The target is the EIIA component of an ascorbate-specific phosphotransferase system from Mycoplasmatota: MNKINLLDILKKYQSINVNLVAKDWKEAVFLSIKPLIDNNLVEPRYYDAVIKNTIEYGPYYIISENLAMPHAQSDAGVKENSFSLITLKSPVYFEGDERPVRVLIALAATSAEIHTSEALPQIVAIFEDNNNLEKIINAKTSDEIIEIISKIDFQKYLI

The starting design is a 68-residue minibinder: DFVSFVAQYENEDVKNVAKLADKFKLDSKTLLSLFDSVYVASLSEDEEENKKLEEIYEEIRREFLENQ

Predicted starting complex, target first:
């Protein structure tokens, strides 16, 4: 089985969008998932599933200060393992969580195993060093974000 | 400790989150978020399996909160 690569997927689908404006968390989540829908990597109902799950379970995908990884279960319309990344000009806040969110990495995995064994380690690698998040938040172009992520040694995060 | 408690479960996804937490010094709030993330990622059309998963993740959350 081929392991997924976060940076390669972001580059392949050109799914990095910087300095977006979102009025609230629902719009932020939509903006993060929209590239996946537009590239036919998920069905439109994937967004609906993320919203429904967020209302039911709370914001289960805020994993650090400034970083969220919106996702739903694989049978909610995932067609292909995929990521997008957006940054926001101003933070959004989710109900029931005090943490601001400025970076959203939407995640679609075709199985829970791929989610836990391949996707999560690569996302953890981004937020373990807060310098990476600060640089991503302040990036003015998608190429700057590609450069920041390209310097992360994802091999040391594989499990 | 909490990581050792979680590692007892015979669930590969739970074990993978525990390995990640052990390998990196993730704070407790992040760790709990990762378990919640994996729980939602594991949901399916099989409601009976979903209930079994819910019981596992509720035990993990309860153990975590009791040892805070």

The binder lays its second and third helices across the site. Helix 2 runs past the target's A112, T116, L120 and P121 toward its C-terminus, while helix 3 crosses the target's Y57, Y60, I63, H71 and H115. Interface residues numbered up to 45 are the binder's and higher ones the target's, and every mutation is in the binder. All structures and outcomes here are a model's predictions, plausible but untested by experiment. Each candidate is built on and compared with the reference, the best design so far.

We begin with L34F+L43S, where L34 rests on target I63 and L120, and L43 on Y57 and Q73. Applied to this binder, the pair yields predicted binding equivalent to the reference. F34 also reaches V124, and S43 hydrogen-bonds to Q73, so there seems to be room for a ring at 34. The starting design remains the reference.

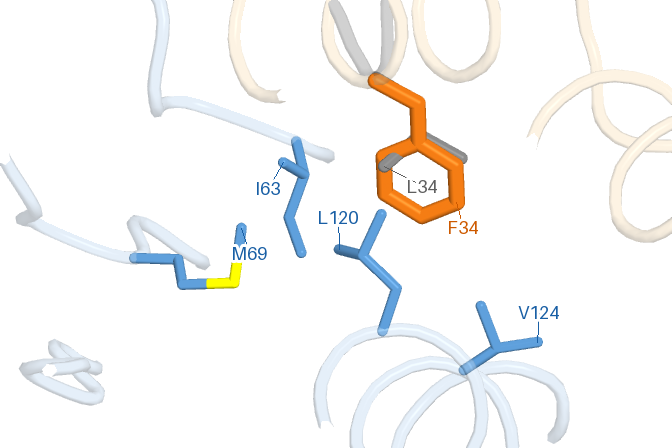
L34F beside target I63, M69, L120 and V124, with the old side chain gray, the new one orange and target residues blue. Throughout, dashed lines are the polar contacts of just the one model drawn; the text follows the consensus of the predictions, so the two can differ.

S33R+V38E replaces a serine bonded to the backbone of target I62 and a valine lying on T116. Under this variant, interaction is predicted to be strongly disfavoured, and no reliable binding pose emerges. Both new side chains are long and charged, and either might be hard to accommodate between the proteins.

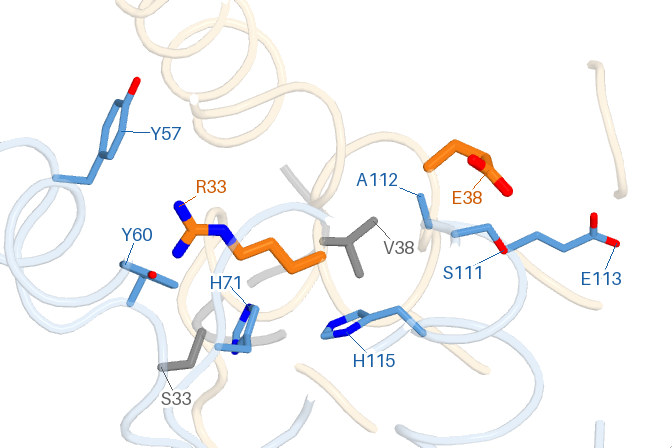
V38E and S33R laid onto the earlier design's pose, with target Y57, Y60, H71 and H115.

In L20Q+S37D, the leucine touches target L120, P121 and I159, and the serine hydrogen-bonds to H71 and H115. With these in place, the modelled binder falls far short of the reference. Q20 keeps only P121, while D37 still bonds to both histidines. Lost hydrophobic contact could be responsible, as could a partly buried carboxylate.

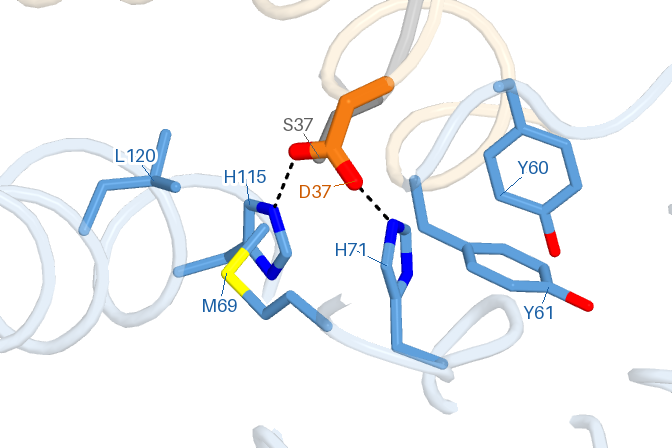
S37D with target Y60, M69, H71 and H115.

V38D+A41Q+S42F changes residues that sit on target T116, sit on H115 and graze A112, respectively. Relative to the reference, it is predicted to bind much worse. The model cannot place it with confidence; charge at 38 or added bulk at 41 and 42 may keep the helix from seating.

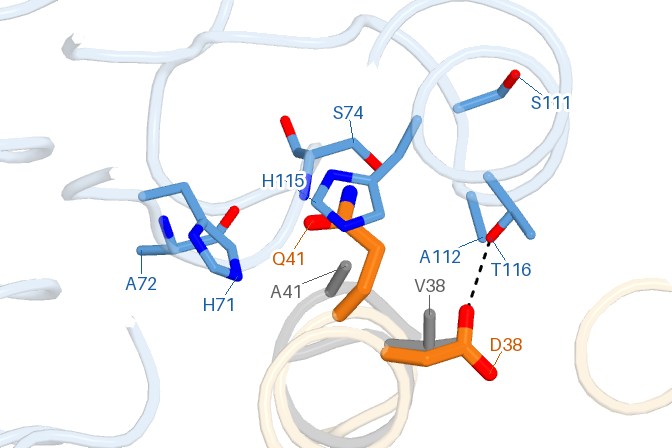
A41Q and V38D with target H71, A112, H115 and T116.

Next is N16E+V40I. N16 hydrogen-bonds to target T116 and touches I159, while V40 meets N53, Y57 and Y60. The pair yields a binder predicted to be about as tight as the reference. E16 retains only its contact with T116, and I40 keeps both tyrosines, suggesting that the asparagine's hydrogen bond is dispensable.

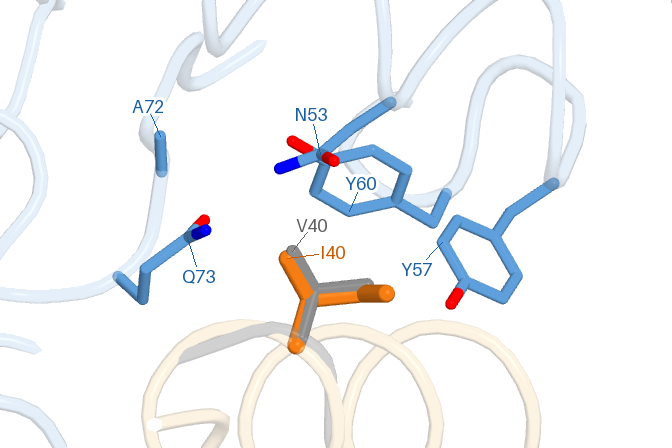
V40I with target N53, Y57 and Y60.

D13V+F24L+V38L alters D13, which touches target A112 and bonds to T116; F24, against E128 and Y157; and V38, on T116. Under this variant, modelled binding is heavily disfavoured. V13 loses the hydrogen bond, L24 adds V124 and L38 stays on T116, which hardly explains so large a drop. Since even an uncharged replacement at 38 accompanies a loss, I suspect a shape requirement there.

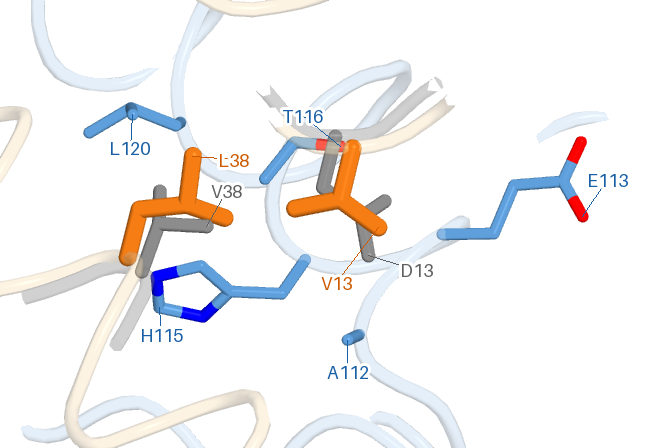
D13V and V38L with target A112, H115, T116 and L120.

D13S+A41D changes that same aspartate and the alanine on target H115. With both in place, the binder is expected to underperform the reference. S13 merely touches T116. D41 bonds to H115, but binder S37 loses its side-chain bonds to H71 and H115, so the new carboxylate may disrupt an existing network.

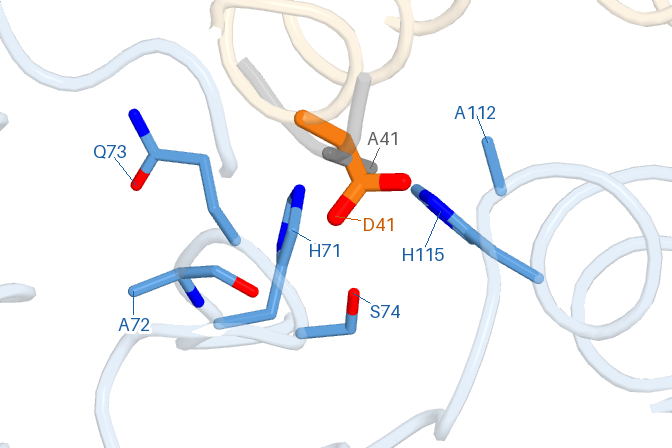
A41D with target H71, A112 and H115.

F24G+D36N removes the ring against target E128 and Y157 and neutralises the aspartate on Y60. Relative to the reference, its computed binding is about the same. Both new residues only skim their partners, while binder K23 settles against Y157 and I159. The ring at 24 apparently contributes little, or its neighbour compensates.

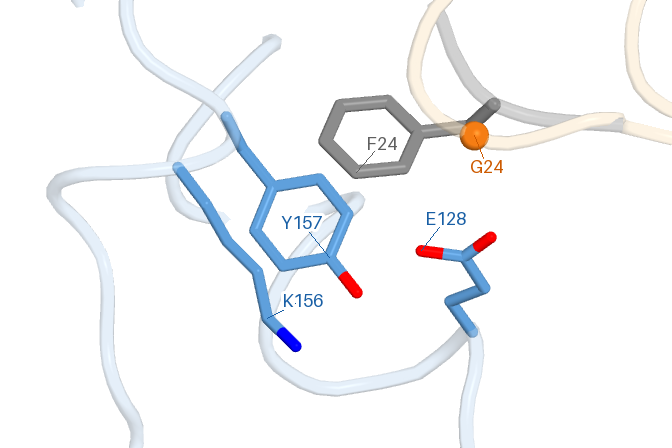
F24G with target E128, K156 and Y157.

D36R+R61I returns to the aspartate on target Y60 and changes binder R61, in helix 4, which has no lasting target contact. It yields a tighter predicted binder and becomes the reference. R36 only brushes Y60, and binder I61 stays off the interface, so the contacts do not explain the gain. Charge or helix stability could be involved.

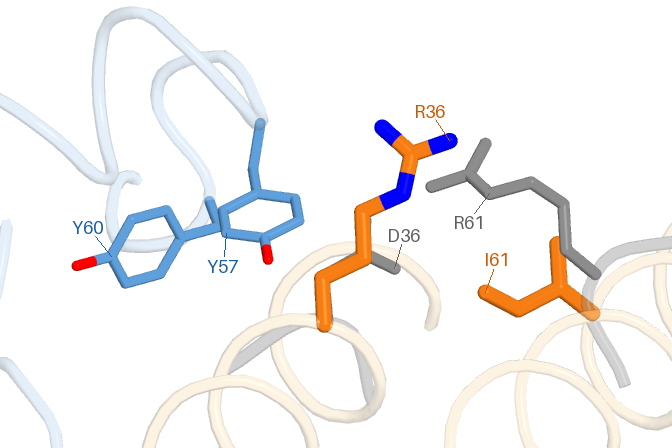
D36R and R61I, with target Y57 and Y60.

In K29R+L34I, the lysine forms a salt bridge with target E98 beside R99, and the leucine lies on L120. Under this variant, predicted binding is essentially unaffected, so the reference stands. R29 bridges both D97 and E98, but I34 makes only glancing contacts. A gain and a loss may be cancelling.

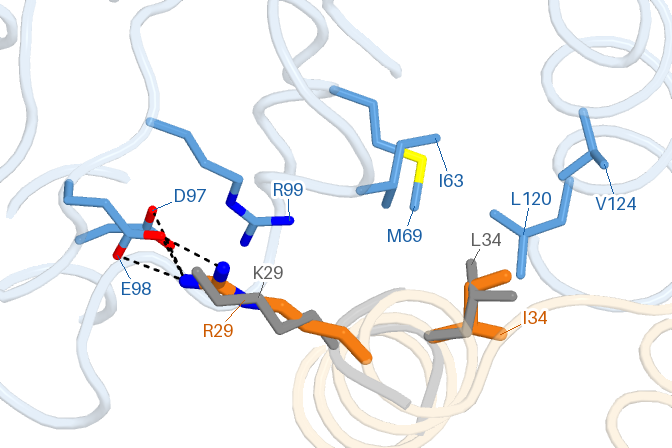
K29R and L34I with target D97, E98, R99, I63 and L120.

F24V+A41I shrinks a residue now touching target V124, E128, K156 and Y157, and enlarges the one on H115. With these in place, the modelled binder appears to match the reference. V24 keeps all but K156, and I41 adds A112, although binder S37 loses its backbone bond to H71. Position 41 seems to tolerate some nonpolar bulk.

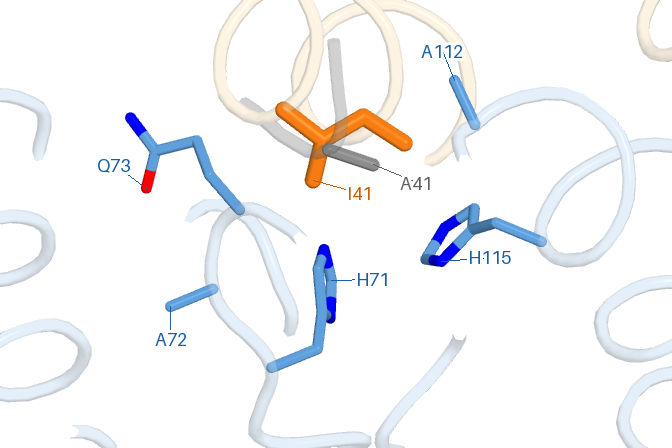
A41I with target H71, A112 and H115.

D13A+F24M+K25G changes the aspartate on target T116, that same phenylalanine, and a loop lysine with no steady target contact. Relative to the reference, it is predicted to bind worse. A13 and M24 keep nearly the same partners, leaving the loss unexplained by contacts; glycine might loosen the loop between the binding helices.

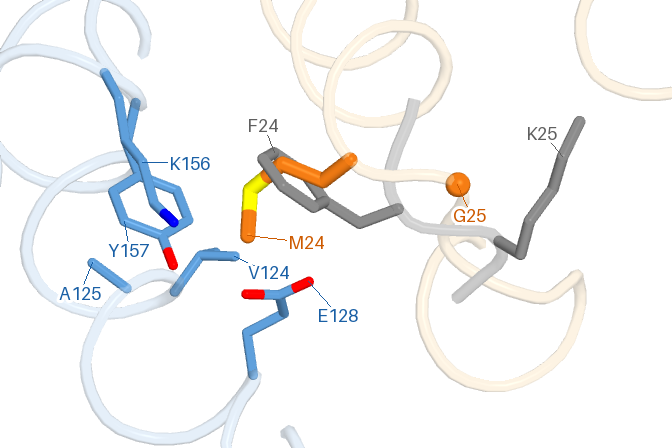
F24M and K25G, with target V124, E128 and Y157.

In D13R+S33A+V40I, D13 touches target T116, S33 bonds to the I62 backbone and rests on I63, and V40 meets N53, Y57 and Y60. Together these yield a tighter binder in the model, and are carried forward. R13 forms a salt bridge with E113, A33 keeps I63, and I40 keeps the tyrosines. Binder L26 and L34 gain V124, and R36 bonds to the Y57 backbone. The salt bridge is an attractive explanation, but nothing isolates it.

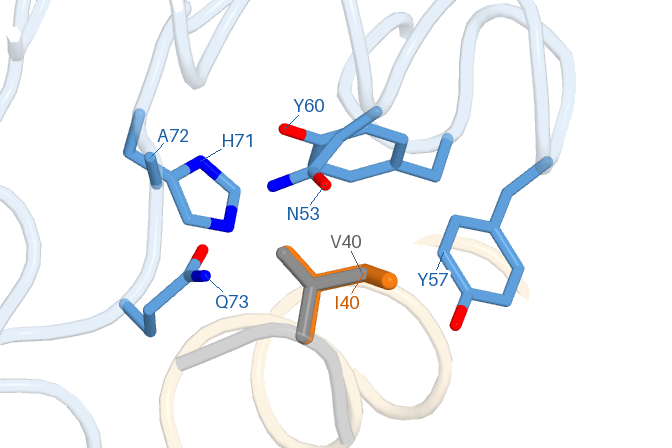
V40I with target N53, Y57, Y60 and A72.

R13M+L34I replaces the arginine paired with target E113 and the leucine on L120 and V124. Under this variant, interaction is predicted to be disfavoured. M13 has no stable contact, I34 loses V124, and binder K29 loses its bridge to E98. Isoleucine again engages less well than leucine, perhaps because it branches so near the backbone.

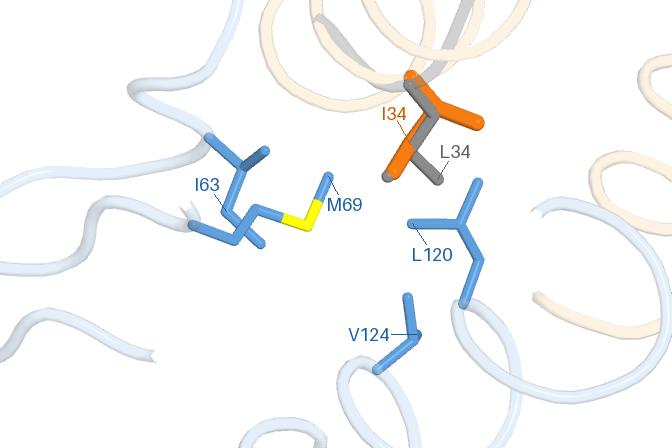
L34I with target I63, L120 and V124.

L20M+E45D changes the leucine on target L120 and P121, and a glutamate close to the like-charged D75. With both in place, the binder is expected to match the reference, which is kept. M20 extends to V124 and I159, while D45 hardly reaches D75. Methionine seems to preserve the hydrophobic role at 20.

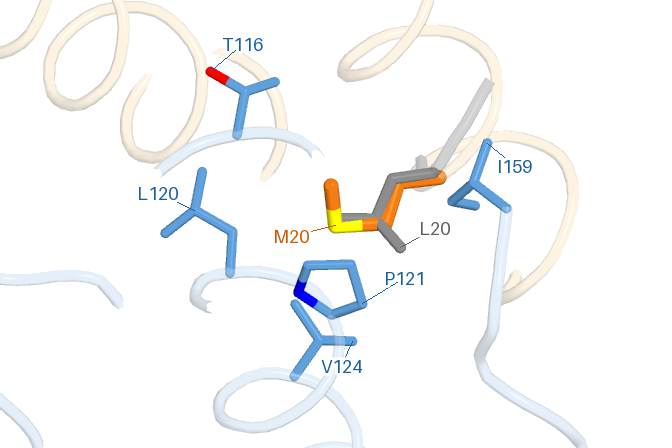
L20M with target L120, P121, V124 and I159.

K29R+L34Q+S37L alters the partners of target E98, of L120 and V124, and of H71 and H115, respectively. Relative to the reference, it is expected to bind far worse, with no credible pose. Since R29 was tolerated earlier, I suspect the polar amide on a hydrophobic patch, or a leucine that crowds the histidines and offers them no side-chain hydrogen bond.

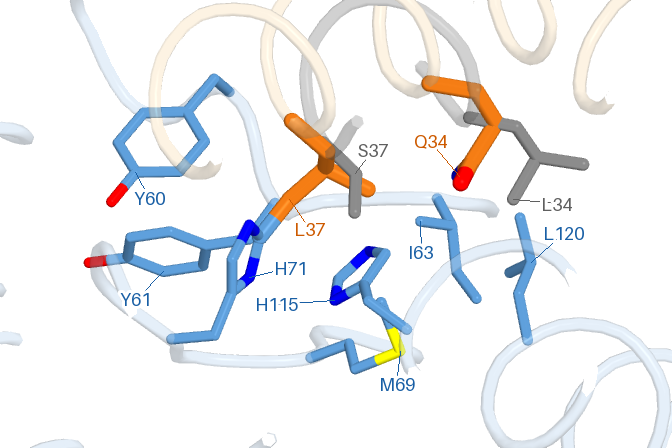
S37L and L34Q with target I63, H71, H115 and L120.

R13G+Y39L removes the arginine on target A112, E113 and T116, and the ring against Y57. It yields predicted binding equivalent to the reference. G13 just grazes T116 and L39 has no steady contact, though binder N16 regains its bond to T116. The E113 salt bridge therefore looks optional, and its loss alone is unlikely to explain the R13M+L34I result.

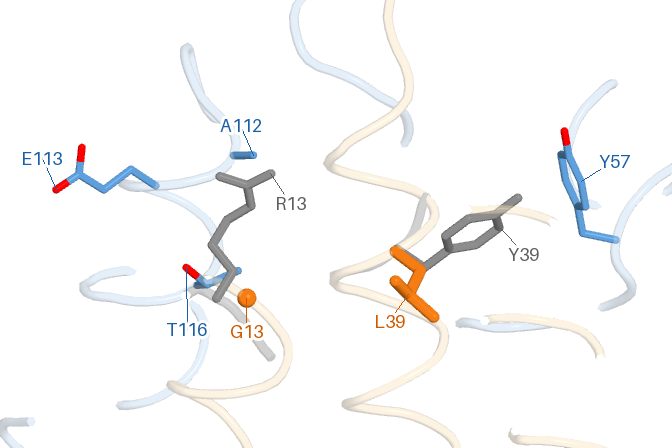
R13G and Y39L with target Y57, A112, E113 and T116.

N16A+K29R changes the asparagine now resting on target I159 and the lysine paired with E98. Under this variant, interaction is predicted to be favoured, and it becomes the reference. A16 scarcely touches the target, R29 bridges D97 and E98 while lying against R99, and binder I40 gains A72. The broader charge pairing may help now that L34 is retained, though alanine could also stabilise helix 2.

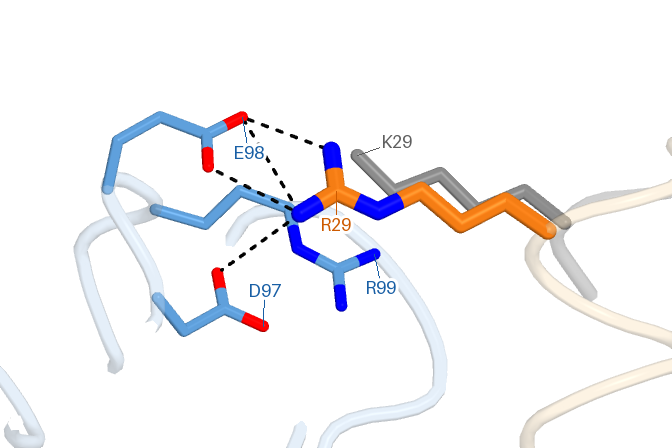
K29R with target D97, E98 and R99.

That candidate is the best overall, carrying D13R+N16A+K29R+S33A+D36R+V40I+R61I. It has a confidently modelled interface and is predicted to bind far better than the start: DFVSFVAQYENERVKAVAKLADKFKLDSRTLLALFRSVYIASLSEDEEENKKLEEIYEEIIREFLENQ

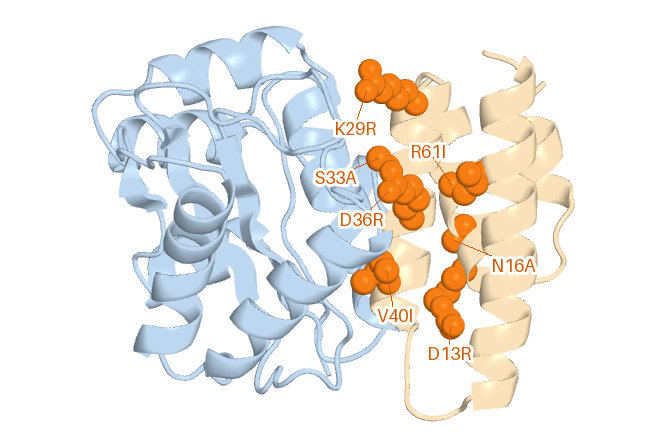
The final complex, with the target pale blue, the binder pale orange and side chains that differ from the start as orange spheres.

For this target, the predictions favour a hydrophobic centre: leucine or methionine at binder position 20 and leucine or phenylalanine at 34, covering target L120, P121 and V124. Beside it they favour serine at 37 for H71 and H115, valine at 38 on T116, and a nonpolar residue at 41. Alanine or serine suits 33 against I63, and valine or isoleucine suits 40 against Y57 and Y60. Around the edge, the best design has arginines at 29 for D97 and E98, at 36 for the Y57 backbone, and at 13 for E113, although that pairing appears dispensable, as do the rings at 24 and 39.

The predictions argue against polar residues at 20 or 34, arginine at 33, aspartate at 41, and replacing S37 or V38. Because mutations always came in groups, these preferences are inferences rather than individually established effects.